The target is a Ryanodine receptor Ryr domain-containing protein from Candidatus Woesebacteria bacterium RBG_13_36_22, and the sequence used may be a single domain of it.

Target sequence: MSTSNVLREKLADLCHRQWSGWMEYLFSKGEFNDDGTWTMPREFVVRWTHQVETPYAELSPSERDSDRKEAGKFLAVIEEK

The binder is an antibody Fv, with residues numbered sequentially along each chain.

Starting design: VH: QVQLVESGGGVVQPGRSLRLSCAASGFTFEDYSMHWVRQAPGKGLEWVAVMGRFIDPADYVDSVKGRFTISRDNSKNTLYLQMNRLRAEDTAVYYCARLRWPKPESPSSISYFYIDVWGQGTTVTVSS VL: DIQMTQSPSSLSASVGDRVTITCRASQGSVRFLGWYQQKPGKAPKRLIYAASKLASGVPSRFSGSGSGTEFTLTISSVQPEDFVTYYCLQETKIPYTFGGGTKVEIK

Structure prediction before any mutation:
């Protein structure tokens, strides 16, 4: 098993944890229905559509700081020893 | 064993600030949303704030918005609550709490949010 | 926001009695409701999650039921250690909200 294969698995684990953290946030903002579906509130449809459409270069400093914190987690895995 | 230990409570005058800390141990702290819940003397429980584990995760009960700031430092396994412009109605025991969101029991089921671990609480008293 | 109306605010019971506590949600979207027990001076302890699921280590005399707007905690045979305060918590949508609490007192 190569060192790059071990690193790839650690980064993949981090990717999954970040995705699941986003999903937890998303589900906490809306409404679960009796049929097992989930309804997104209009406020968040508008807000998240805007965020999806905004390139990183156009983000405010505070918005970039959020992304930088997440990038720091990747850097920590790469620099681990 | 999973443990949450709050600190930083005390007696302060209205308009002053306090910073609460919650030290976490026995679990991978960065994998959990963390919450503050408070209980005024002789009263019921009130949810205060959440700090999630992904981008833009903080939210607050309306009565503290703009005055309280929740934050976390994953390198220290510590959750914080910065409480500014304190009012008498902020007098309470403040609990740190861990939210769980486990994988669904089957592919067709929905997972559940629930608080599974509470700290012992730290007391904040705001009086003249 | 979802308001939780918990009733009764207090009740009296004898050891061995069946006790029922009710929470009503202001909206029918509540699917994840917890029941918590709190002894004086202590942090709350989880009894029930997802309306009806018993938490690990909780005695089987506790049960939860309900969906939509009405939820019930039942203690099938109250024991001496059960004379404490109980809260429901909707854990479905932020801001999470508690019921007002029910103090169970010995008769």
């Amino acid at each position: 098993m190569s060192t790059s294969n071990v690193l790839r698995e650690k980064l993949a684990d981090l990717c999954h944890r970040q995705w699941s953290g986003w999903m937890e946030y998303l589900f906490s903002k809306g409404e679960f229905n009796d049929d097992g579906t989930w309804t997104m509130p209009r406020e968040f449809v508008v807000r998240w559509t805007h965020q999806v459409e905004t390139p990183y270069a156009e983000l405010s400093p505070s918005e970039r700081d959020s992304d930088r914190k997440e990038a720091g987690k990747f850097l920590a895995v790469i620099e681990e020893k | 064993q999973v443990q949450l230990v709050e600190s930083g409570g005390g007696v302060v005058q209205p308009g002053r600030s306090l910073r609460l800390s919650c030290a976490a141990s026995g679990f991978t702290f960065e994998d959990y949303s963390m919450h503050w819940v408070r209980q005024a003397p002789g009263k019921g429980l009130e949810w205060v704030a959440v700090m999630g584990r992904f981008i833009d995760p903080a939210d607050y009960v309306d009565s503290v918005k703009g005055r309280f700031t929740i934050s976390r430092d994953n390198s220290k396994n510590t959750l914080y609550l910065q409480m500014n412009r304190l009012r008498a109605e902020d007098t309470a025991v403040y609990y740190c709490a861990r939210l769980r969101w486990p994988k669904p029991e089957s592919p067709s089921s929905i997972s559940y949010f629930y608080i599974d671990v509470w700290g012992q609480g730290t007391t904040v008293t705001v009086s003249s | 926001d979802i308001q939780m109306t918990q009733s009764p605010s207090s009740l009296s019971a004898s050891v061995g009695d069946r006790v029922t506590i009710t929470c009503r949600a202001s909206q029918g979207s509540v699917r994840f409701l917890g029941w918590y027990q709190q002894k004086p001076g202590k942090a709350p302890k989880r009894l029930i999650y997802a309306a009806s699921k018993l938490a690990s280590g909780v005695p089987s005399r506790f049960s939860g039921s309900g969906s939509g707007t009405e939820f019930t905690l039942t203690i099938s045979s109250v024991q001496p250690e059960d004379f404490v305060t109980y809260y429901c918590l909707q854990e479905t949508k932020i801001p999470y909200t508690f019921g007002g609490g029910t103090k169970v007192e010995i008769k």

The starting design has no well-defined placement on the target. All structures and effects described here come from computation, and none has been confirmed by experiment.

## Mutant 1: heavy-chain P57K

For the heavy-chain P57K variant, the predicted strength of binding grows sharply. The antibody now takes a definite position, with Lys57 of CDR-H2 lying against target Trp22 and Tyr25. Lysine's long hydrocarbon stem suits aromatic surfaces, and removing proline may also free the loop's backbone. This becomes the best design so far.

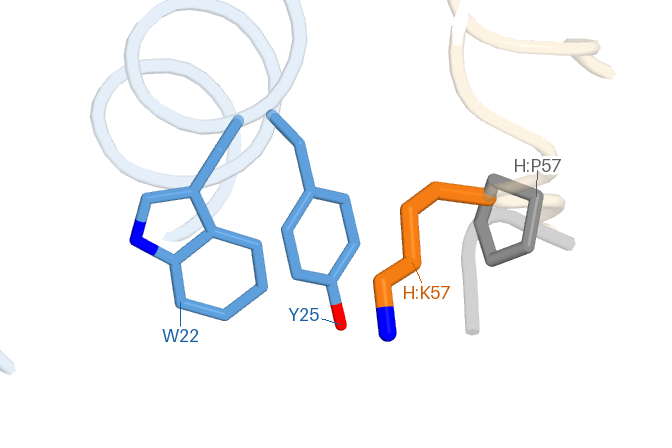
Heavy-chain P57K beside target Trp22 and Tyr25, with the old side chain gray, the new one orange and target residues blue. These views use one predicted model apiece and draw its polar contacts as dashes; the text goes by what most predictions agree on, which may be fewer bonds.

## Mutant 2: heavy-chain R53P + W101V

The predicted outcome of heavy-chain R53P + W101V is a large loss of binding. In the best design so far, Arg53 rests on target Ser20 and forms a salt bridge with Glu24, while Trp101 of CDR-H3 covers target Glu24 and Phe27. The mutant has no reliable pose. Both replacements are shorter and proline is uncharged, so either could leave this helical patch poorly covered. Neither is kept.

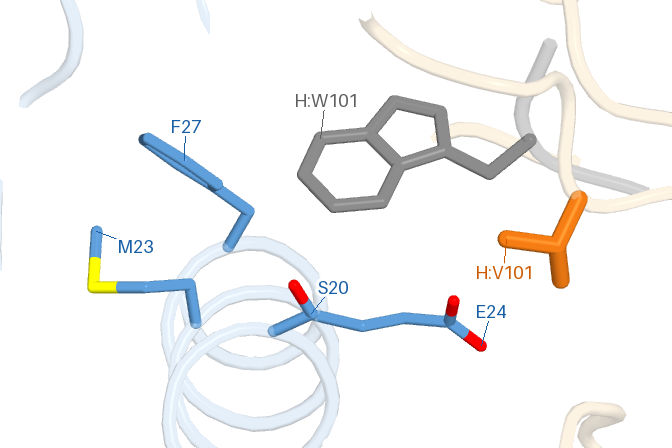
Heavy-chain W101V laid onto the earlier pose, near target Ser20, Glu24 and Phe27.

## Mutant 3: heavy-chain T28R + light-chain F32Y

Following heavy-chain T28R + light-chain F32Y, the modelled complex is less stable. Heavy-chain Thr28 only grazes target Arg17, and Arg28 brings a like charge close to it. Light-chain Phe32 sits against the target's own Phe32, whereas Tyr32 holds no consistent contact. Repulsion and lost aromatic packing are both plausible costs, and the pair is dropped.

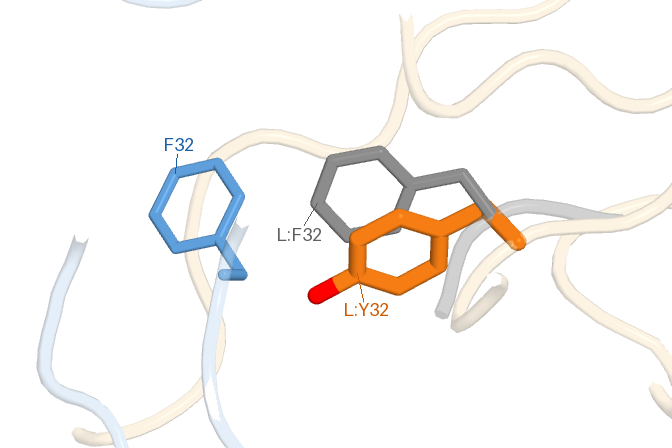
Light-chain F32Y with the target's Phe32.

## Mutant 4: heavy-chain S33D + I55P

With heavy-chain S33D + I55P in place, predicted binding is much weaker than for the best design so far, and the pose becomes uncertain. Ser33 hydrogen-bonds to target Glu24, so aspartate would set one acid against another. Ile55 nestles among target Gln18, Gly21, Trp22 and Glu70, where proline would offer less reach and constrain the backbone. Both edits are discarded.

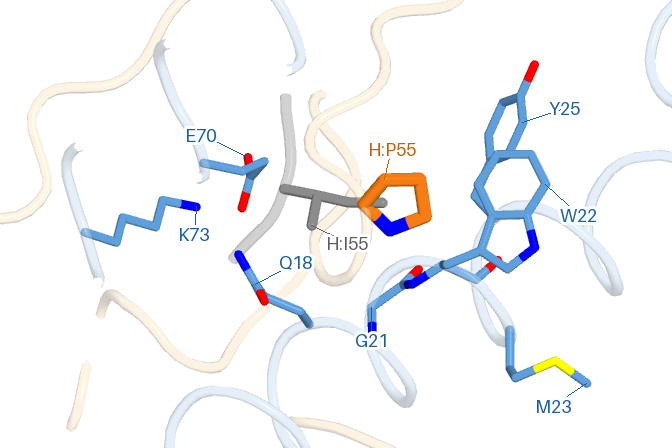
Heavy-chain I55P laid onto the earlier pose, among target Gln18, Gly21, Trp22 and Glu70.

## Mutant 5: heavy-chain D56G + F113Y

For the heavy-chain D56G + F113Y variant, computed binding strength shrinks greatly. Asp56 forms a salt bridge with target Lys69, which glycine cannot replace. Phe113 lies against target Glu24 and Phe27, where an added hydroxyl might be hard to accommodate. With no dependable pose for the mutant, these remain guesses, and the pair is set aside.

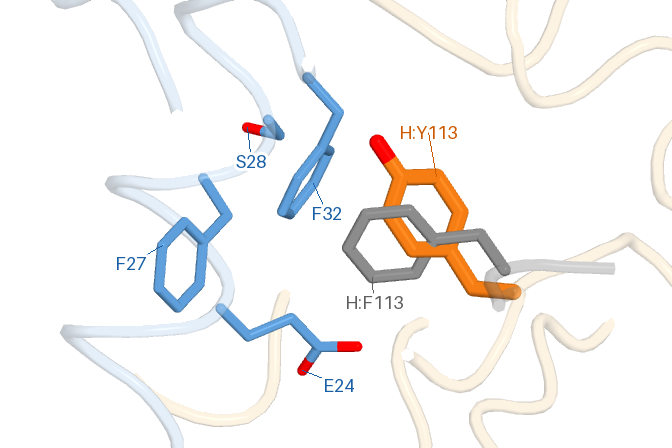
Heavy-chain F113Y with target Glu24, Phe27, Ser28 and Phe32.

## Mutant 6: heavy-chain W101Y + light-chain K93Y

The expected outcome of heavy-chain W101Y + light-chain K93Y is a steep loss of binding, with no settled pose. Tyrosine offers a smaller ring than heavy-chain Trp101 to target Glu24 and Phe27. In CDR-L3, Lys93 lies along target Gly30 and Glu31 and pairs with the latter's charge, which neutral tyrosine cannot do. Neither edit is retained.

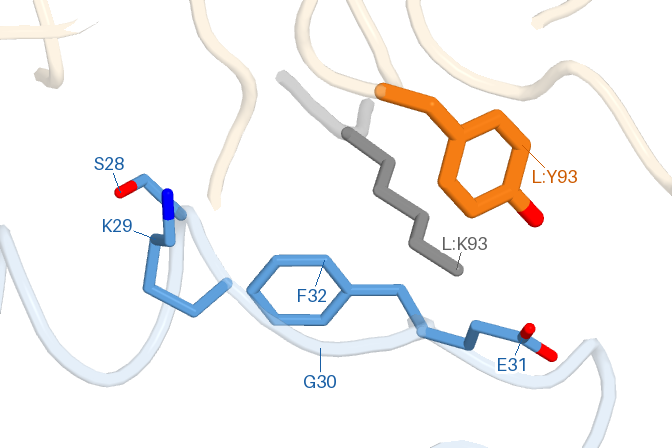
Light-chain K93Y beside target Lys29, Gly30, Glu31 and Phe32.

## Mutant 7: heavy-chain R53S + light-chain K93Y

Following heavy-chain R53S + light-chain K93Y, the predicted complex is far less stable. Heavy-chain Ser53 hydrogen-bonds to target Glu24 in place of arginine's salt bridge. Light-chain Tyr93 still covers target Gly30 and Glu31 and hydrogen-bonds to the backbone of target Phe32, but its charge pairing is gone too. Neutral hydrogen bonds seem a poor exchange for positive charges on this acidic surface. The pair is dropped.

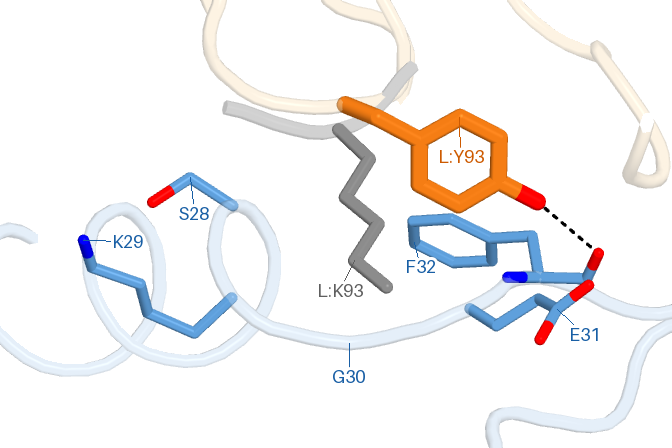
Light-chain K93Y with target Gly30, Glu31 and Phe32.

## Mutant 8: heavy-chain D31Y + S33G

With heavy-chain D31Y + S33G in place, modelled binding is far weaker than for the best design so far. These CDR-H1 edits remove Asp31's salt bridge to target Arg17 and Ser33's hydrogen bond to target Glu24. The mutant cannot be placed with confidence, suggesting that one or both polar links help locate the loop. The edits are not kept.

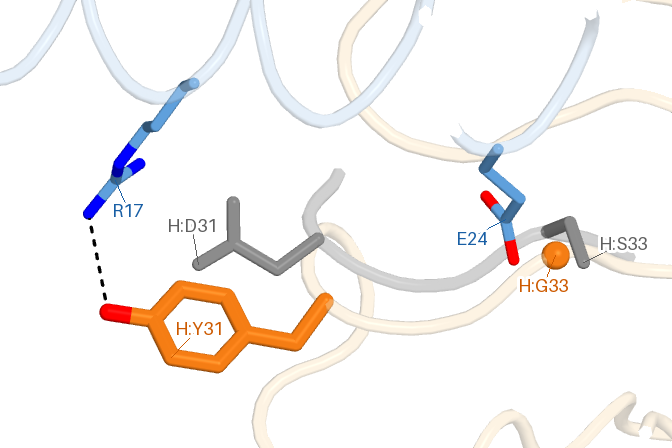
Heavy-chain D31Y + S33G with target Arg17 and Glu24.

## Mutant 9: heavy-chain I55L + light-chain R31S

For the heavy-chain I55L + light-chain R31S variant, the predicted strength of binding holds about level. Heavy-chain Leu55 leaves isoleucine's site near target Trp22 for Ser66, Asp67 and Glu70, and heavy-chain Phe54 moves onto target Gly21 and Trp22. Light-chain Ser31 loses arginine's contacts with target Phe32, Asn33 and Asp34, including a salt bridge. The rearrangement may offset those losses, but the best design so far stands.

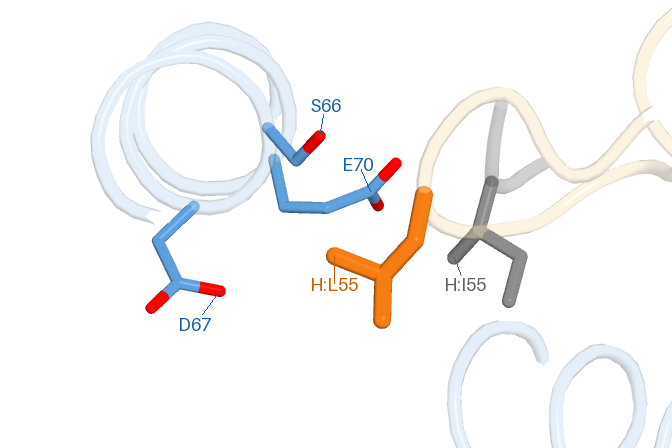
Heavy-chain I55L with the old binder laid onto the new pose, near target Ser66, Asp67 and Glu70.

## Mutant 10: heavy-chain R53L

The computed outcome of heavy-chain R53L is a large loss of binding, and the pose is no longer defined. This lone edit isolates position 53. Leucine retains hydrocarbon bulk but cannot match arginine's pairing with target Glu24. Together with the proline and serine mutants, it suggests that the position favors a long, positive side chain. Arg53 stays.

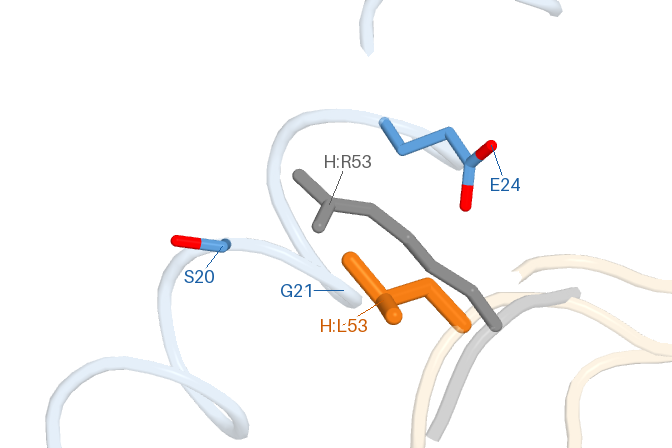
Heavy-chain R53L with target Ser20, Gly21 and Glu24.

## Mutant 11: heavy-chain S33K + light-chain K93E

Following heavy-chain S33K + light-chain K93E, the modelled complex is much less stable and has no clear arrangement. Light-chain Glu93 would face target Glu31 with repulsion in place of a salt bridge. Heavy-chain Lys33 complements target Glu24 in charge, but may be too long for a spot where serine already reaches it. Both are discarded.

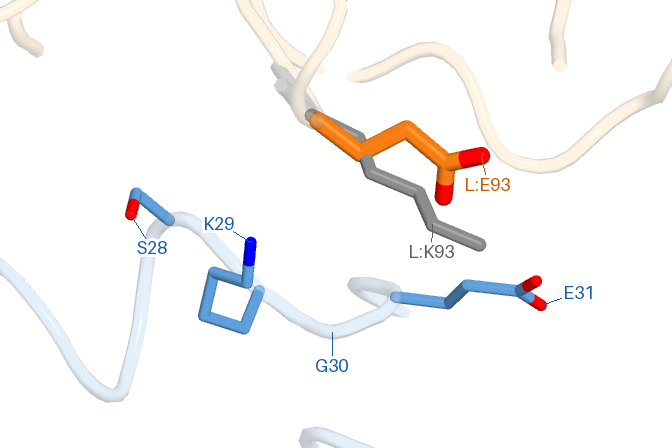
Light-chain K93E laid onto the earlier pose, beside target Lys29, Gly30 and Glu31.

## Mutant 12: heavy-chain F54S + L99P

With heavy-chain F54S + L99P in place, expected binding is far weaker than for the best design so far. Phe54 lies among target Leu14, Arg17, Gln18 and Lys73, with a backbone hydrogen bond to Lys73. Leu99 merely brushes target Glu24, though proline could distort CDR-H3. No trustworthy pose remains to separate lost packing from a changed loop, and neither edit is kept.

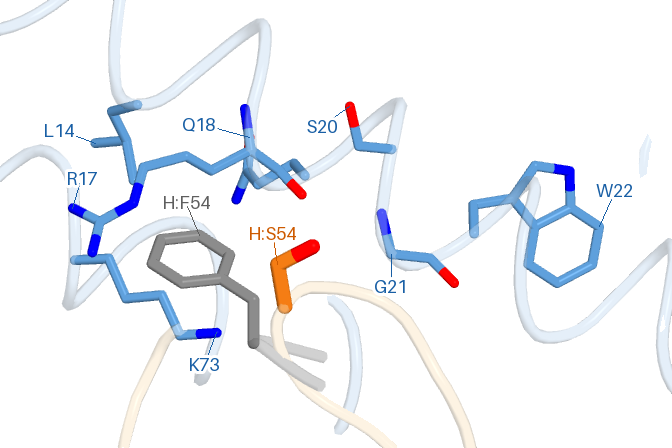
Heavy-chain F54S laid onto the earlier pose, among target Leu14, Arg17, Gln18 and Lys73.

## Mutant 13: heavy-chain D31V + K57R + light-chain F32L + I94W

For the variant with heavy-chain D31V + K57R and light-chain F32L + I94W, predicted binding strength falls steeply and the pose is unresolved. The heavy-chain edits remove the salt bridge to target Arg17 and alter the group over target Trp22 and Tyr25. The light-chain edits remove the ring facing target Phe32 and add bulk where Ile94 meets target Ser28 backbone to backbone. No single cause can be identified, and all are dropped.

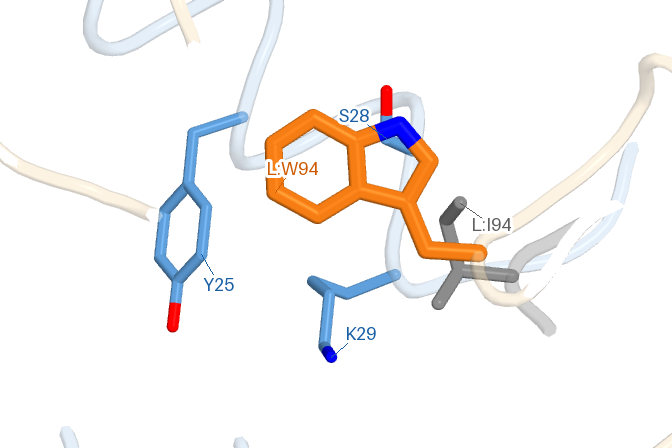
Light-chain I94W with target Tyr25, Ser28 and Lys29.

## Mutant 14: heavy-chain T28L + F54R

The modelled outcome of heavy-chain T28L + F54R is a large loss of binding, without a dependable pose. Thr28 has only a glancing contact with target Arg17 to lose. Arginine at position 54 would bring positive charge near target Arg17 and Lys73, making repulsion a plausible, though untested, explanation. The pair is set aside.

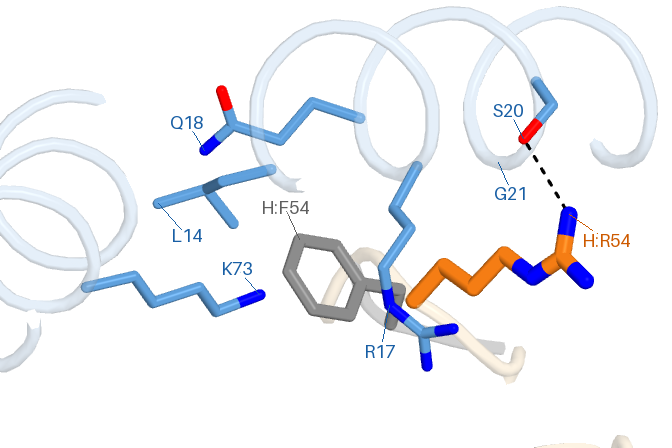
Heavy-chain F54R with target Leu14, Arg17, Gln18 and Lys73.

## Mutant 15: light-chain T92S + I94V

Following light-chain T92S + I94V, the predicted complex is more stable. Ser92, like threonine, only skims the target around Phe27 to Phe32. Val94 keeps the backbone hydrogen bond and packing with target Ser28 and now also meets target Lys29, as does light-chain Lys93. Trimming both side chains may let CDR-L3 settle closer. The pair is carried forward in the new best design so far.

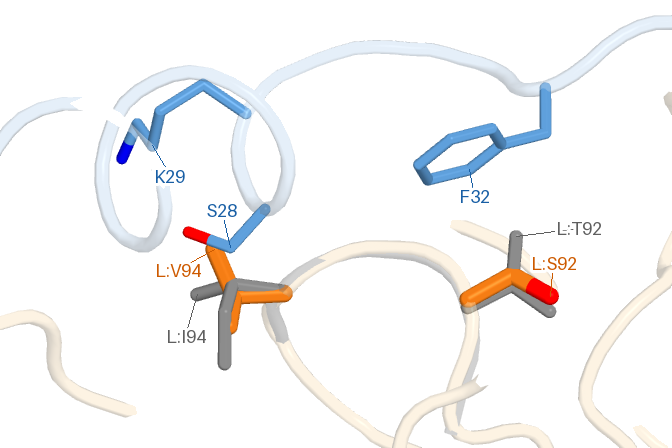
Light-chain I94V + T92S with target Ser28, Lys29 and Phe32.

## Mutant 16: heavy-chain G52W

With heavy-chain G52W in place, computed binding is about the same as for the best design so far. Gly52 has no lasting contact, whereas tryptophan reaches target Glu24, Tyr25 and Ser28. Its neighbors shift, however: heavy-chain Phe54 trades target Leu14 for Ser20 and Gly21, and heavy-chain Glu30 stops packing against target Arg17. Gains and losses may cancel, and the edit is not kept.

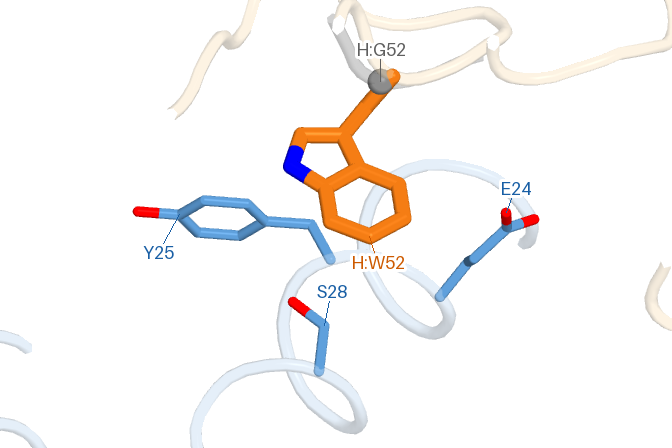
Heavy-chain G52W with target Glu24, Tyr25 and Ser28.

## Mutant 17: heavy-chain G52Y + light-chain V30A

For the heavy-chain G52Y + light-chain V30A variant, the predicted strength of binding grows. Heavy-chain Tyr52 fills the space beside target Glu24, Tyr25 and Ser28 without the neighboring losses seen with tryptophan, so the smaller ring may fit better. Light-chain position 30 has no persistent contact before or after, but nearby Gln27 gains a hydrogen bond to target Glu31, while light-chain Arg31 leaves target Phe32. Either edit could contribute, and both join the best design so far.

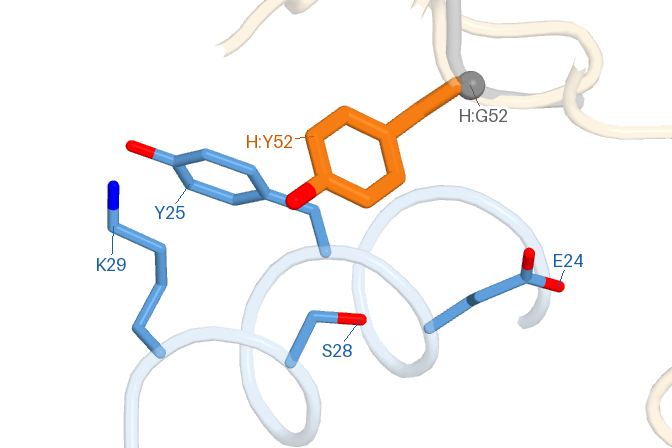
Heavy-chain G52Y with target Glu24, Tyr25, Ser28 and Lys29.

## Mutant 18: heavy-chain R53K + F54G + F113A + light-chain S29N

The predicted outcome of heavy-chain R53K + F54G + F113A with light-chain S29N is a gain in binding. In the heavy chain, Lys53 stays positive but leaves the salt bridge with target Glu24 to lie on Ser20 and Gly21. Gly54 gives up phenylalanine's packing, and Ala113 loses the contact with target Phe32 that Phe113 makes by this stage. Light-chain Asn29, like serine, hardly reaches that ring.

Heavy-chain Glu30 gains a backbone hydrogen bond to target Arg17, although it and Asp31 approach the like charge of target Asp13. The contacts do not readily explain the gain, though less bulk may let the loops reseat. All four edits are kept.

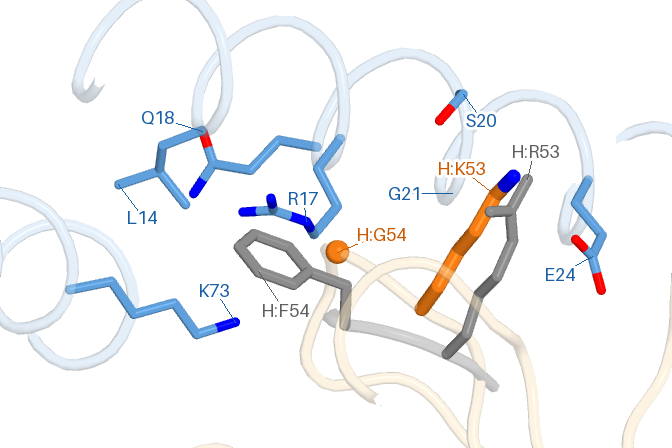
Heavy-chain F54G + R53K with target Arg17, Gln18, Ser20, Gly21, Glu24 and Lys73.

## The overall best design

Mutant 18 is the overall best, with a confidently modelled interface and much stronger predicted binding than the start. It carries heavy-chain G52Y + R53K + F54G + P57K + F113A and light-chain S29N + V30A + T92S + I94V.

Final design: VH: QVQLVESGGGVVQPGRSLRLSCAASGFTFEDYSMHWVRQAPGKGLEWVAVMYKGIDKADYVDSVKGRFTISRDNSKNTLYLQMNRLRAEDTAVYYCARLRWPKPESPSSISYAYIDVWGQGTTVTVSS VL: DIQMTQSPSSLSASVGDRVTITCRASQGNARFLGWYQQKPGKAPKRLIYAASKLASGVPSRFSGSGSGTEFTLTISSVQPEDFVTYYCLQESKVPYTFGGGTKVEIK

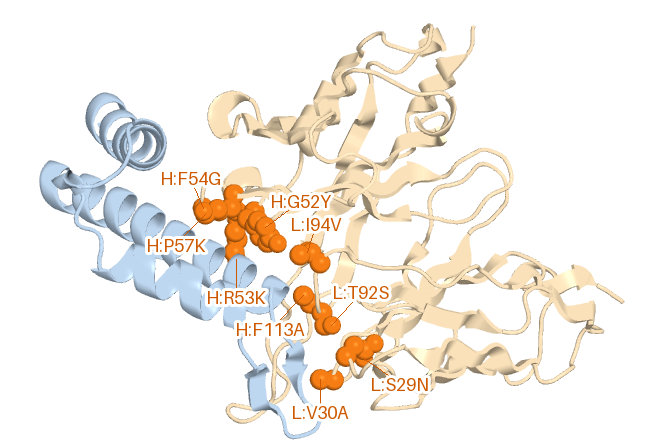
The whole final complex, with the target pale blue, the binder pale orange and side chains that differ from the start as orange spheres.

## What this target wants

The predictions favor CDR-H2 lying along the target helix from Gln18 to Ser28. Heavy-chain Lys57, the only edit to improve the design by itself, joins hydrophobic Ile55 on target Trp22 and Tyr25. Heavy-chain Tyr52 adds ring packing and a hydrogen bond to target Ser28, while heavy-chain Ser33 and Trp101 hydrogen-bond to target Glu24. Heavy-chain position 53 does best with a long, positive side chain, even without a direct salt bridge.

Around this core, the models favor complementary charges: heavy-chain Glu30 and Asp31 for target Arg17, heavy-chain Asp56 for target Lys69, heavy-chain Asp59 for target Lys29, and light-chain Lys93 for target Glu31. The light chain also supplies compact Val94 against target Ser28 and Lys29, and Ala30 and Phe32 against the target's Phe32.

The predictions disfavor a neutral residue at heavy-chain position 53. With less certainty, since those edits come in combinations, they disfavor new prolines in the heavy-chain loops, positive charge near target Arg17, and removing the charge of heavy-chain Asp31 or light-chain Lys93. Bulk alone is no guide: tryptophan at heavy-chain position 52 brings no predicted gain, and the final design does without the rings at heavy-chain positions 54 and 113.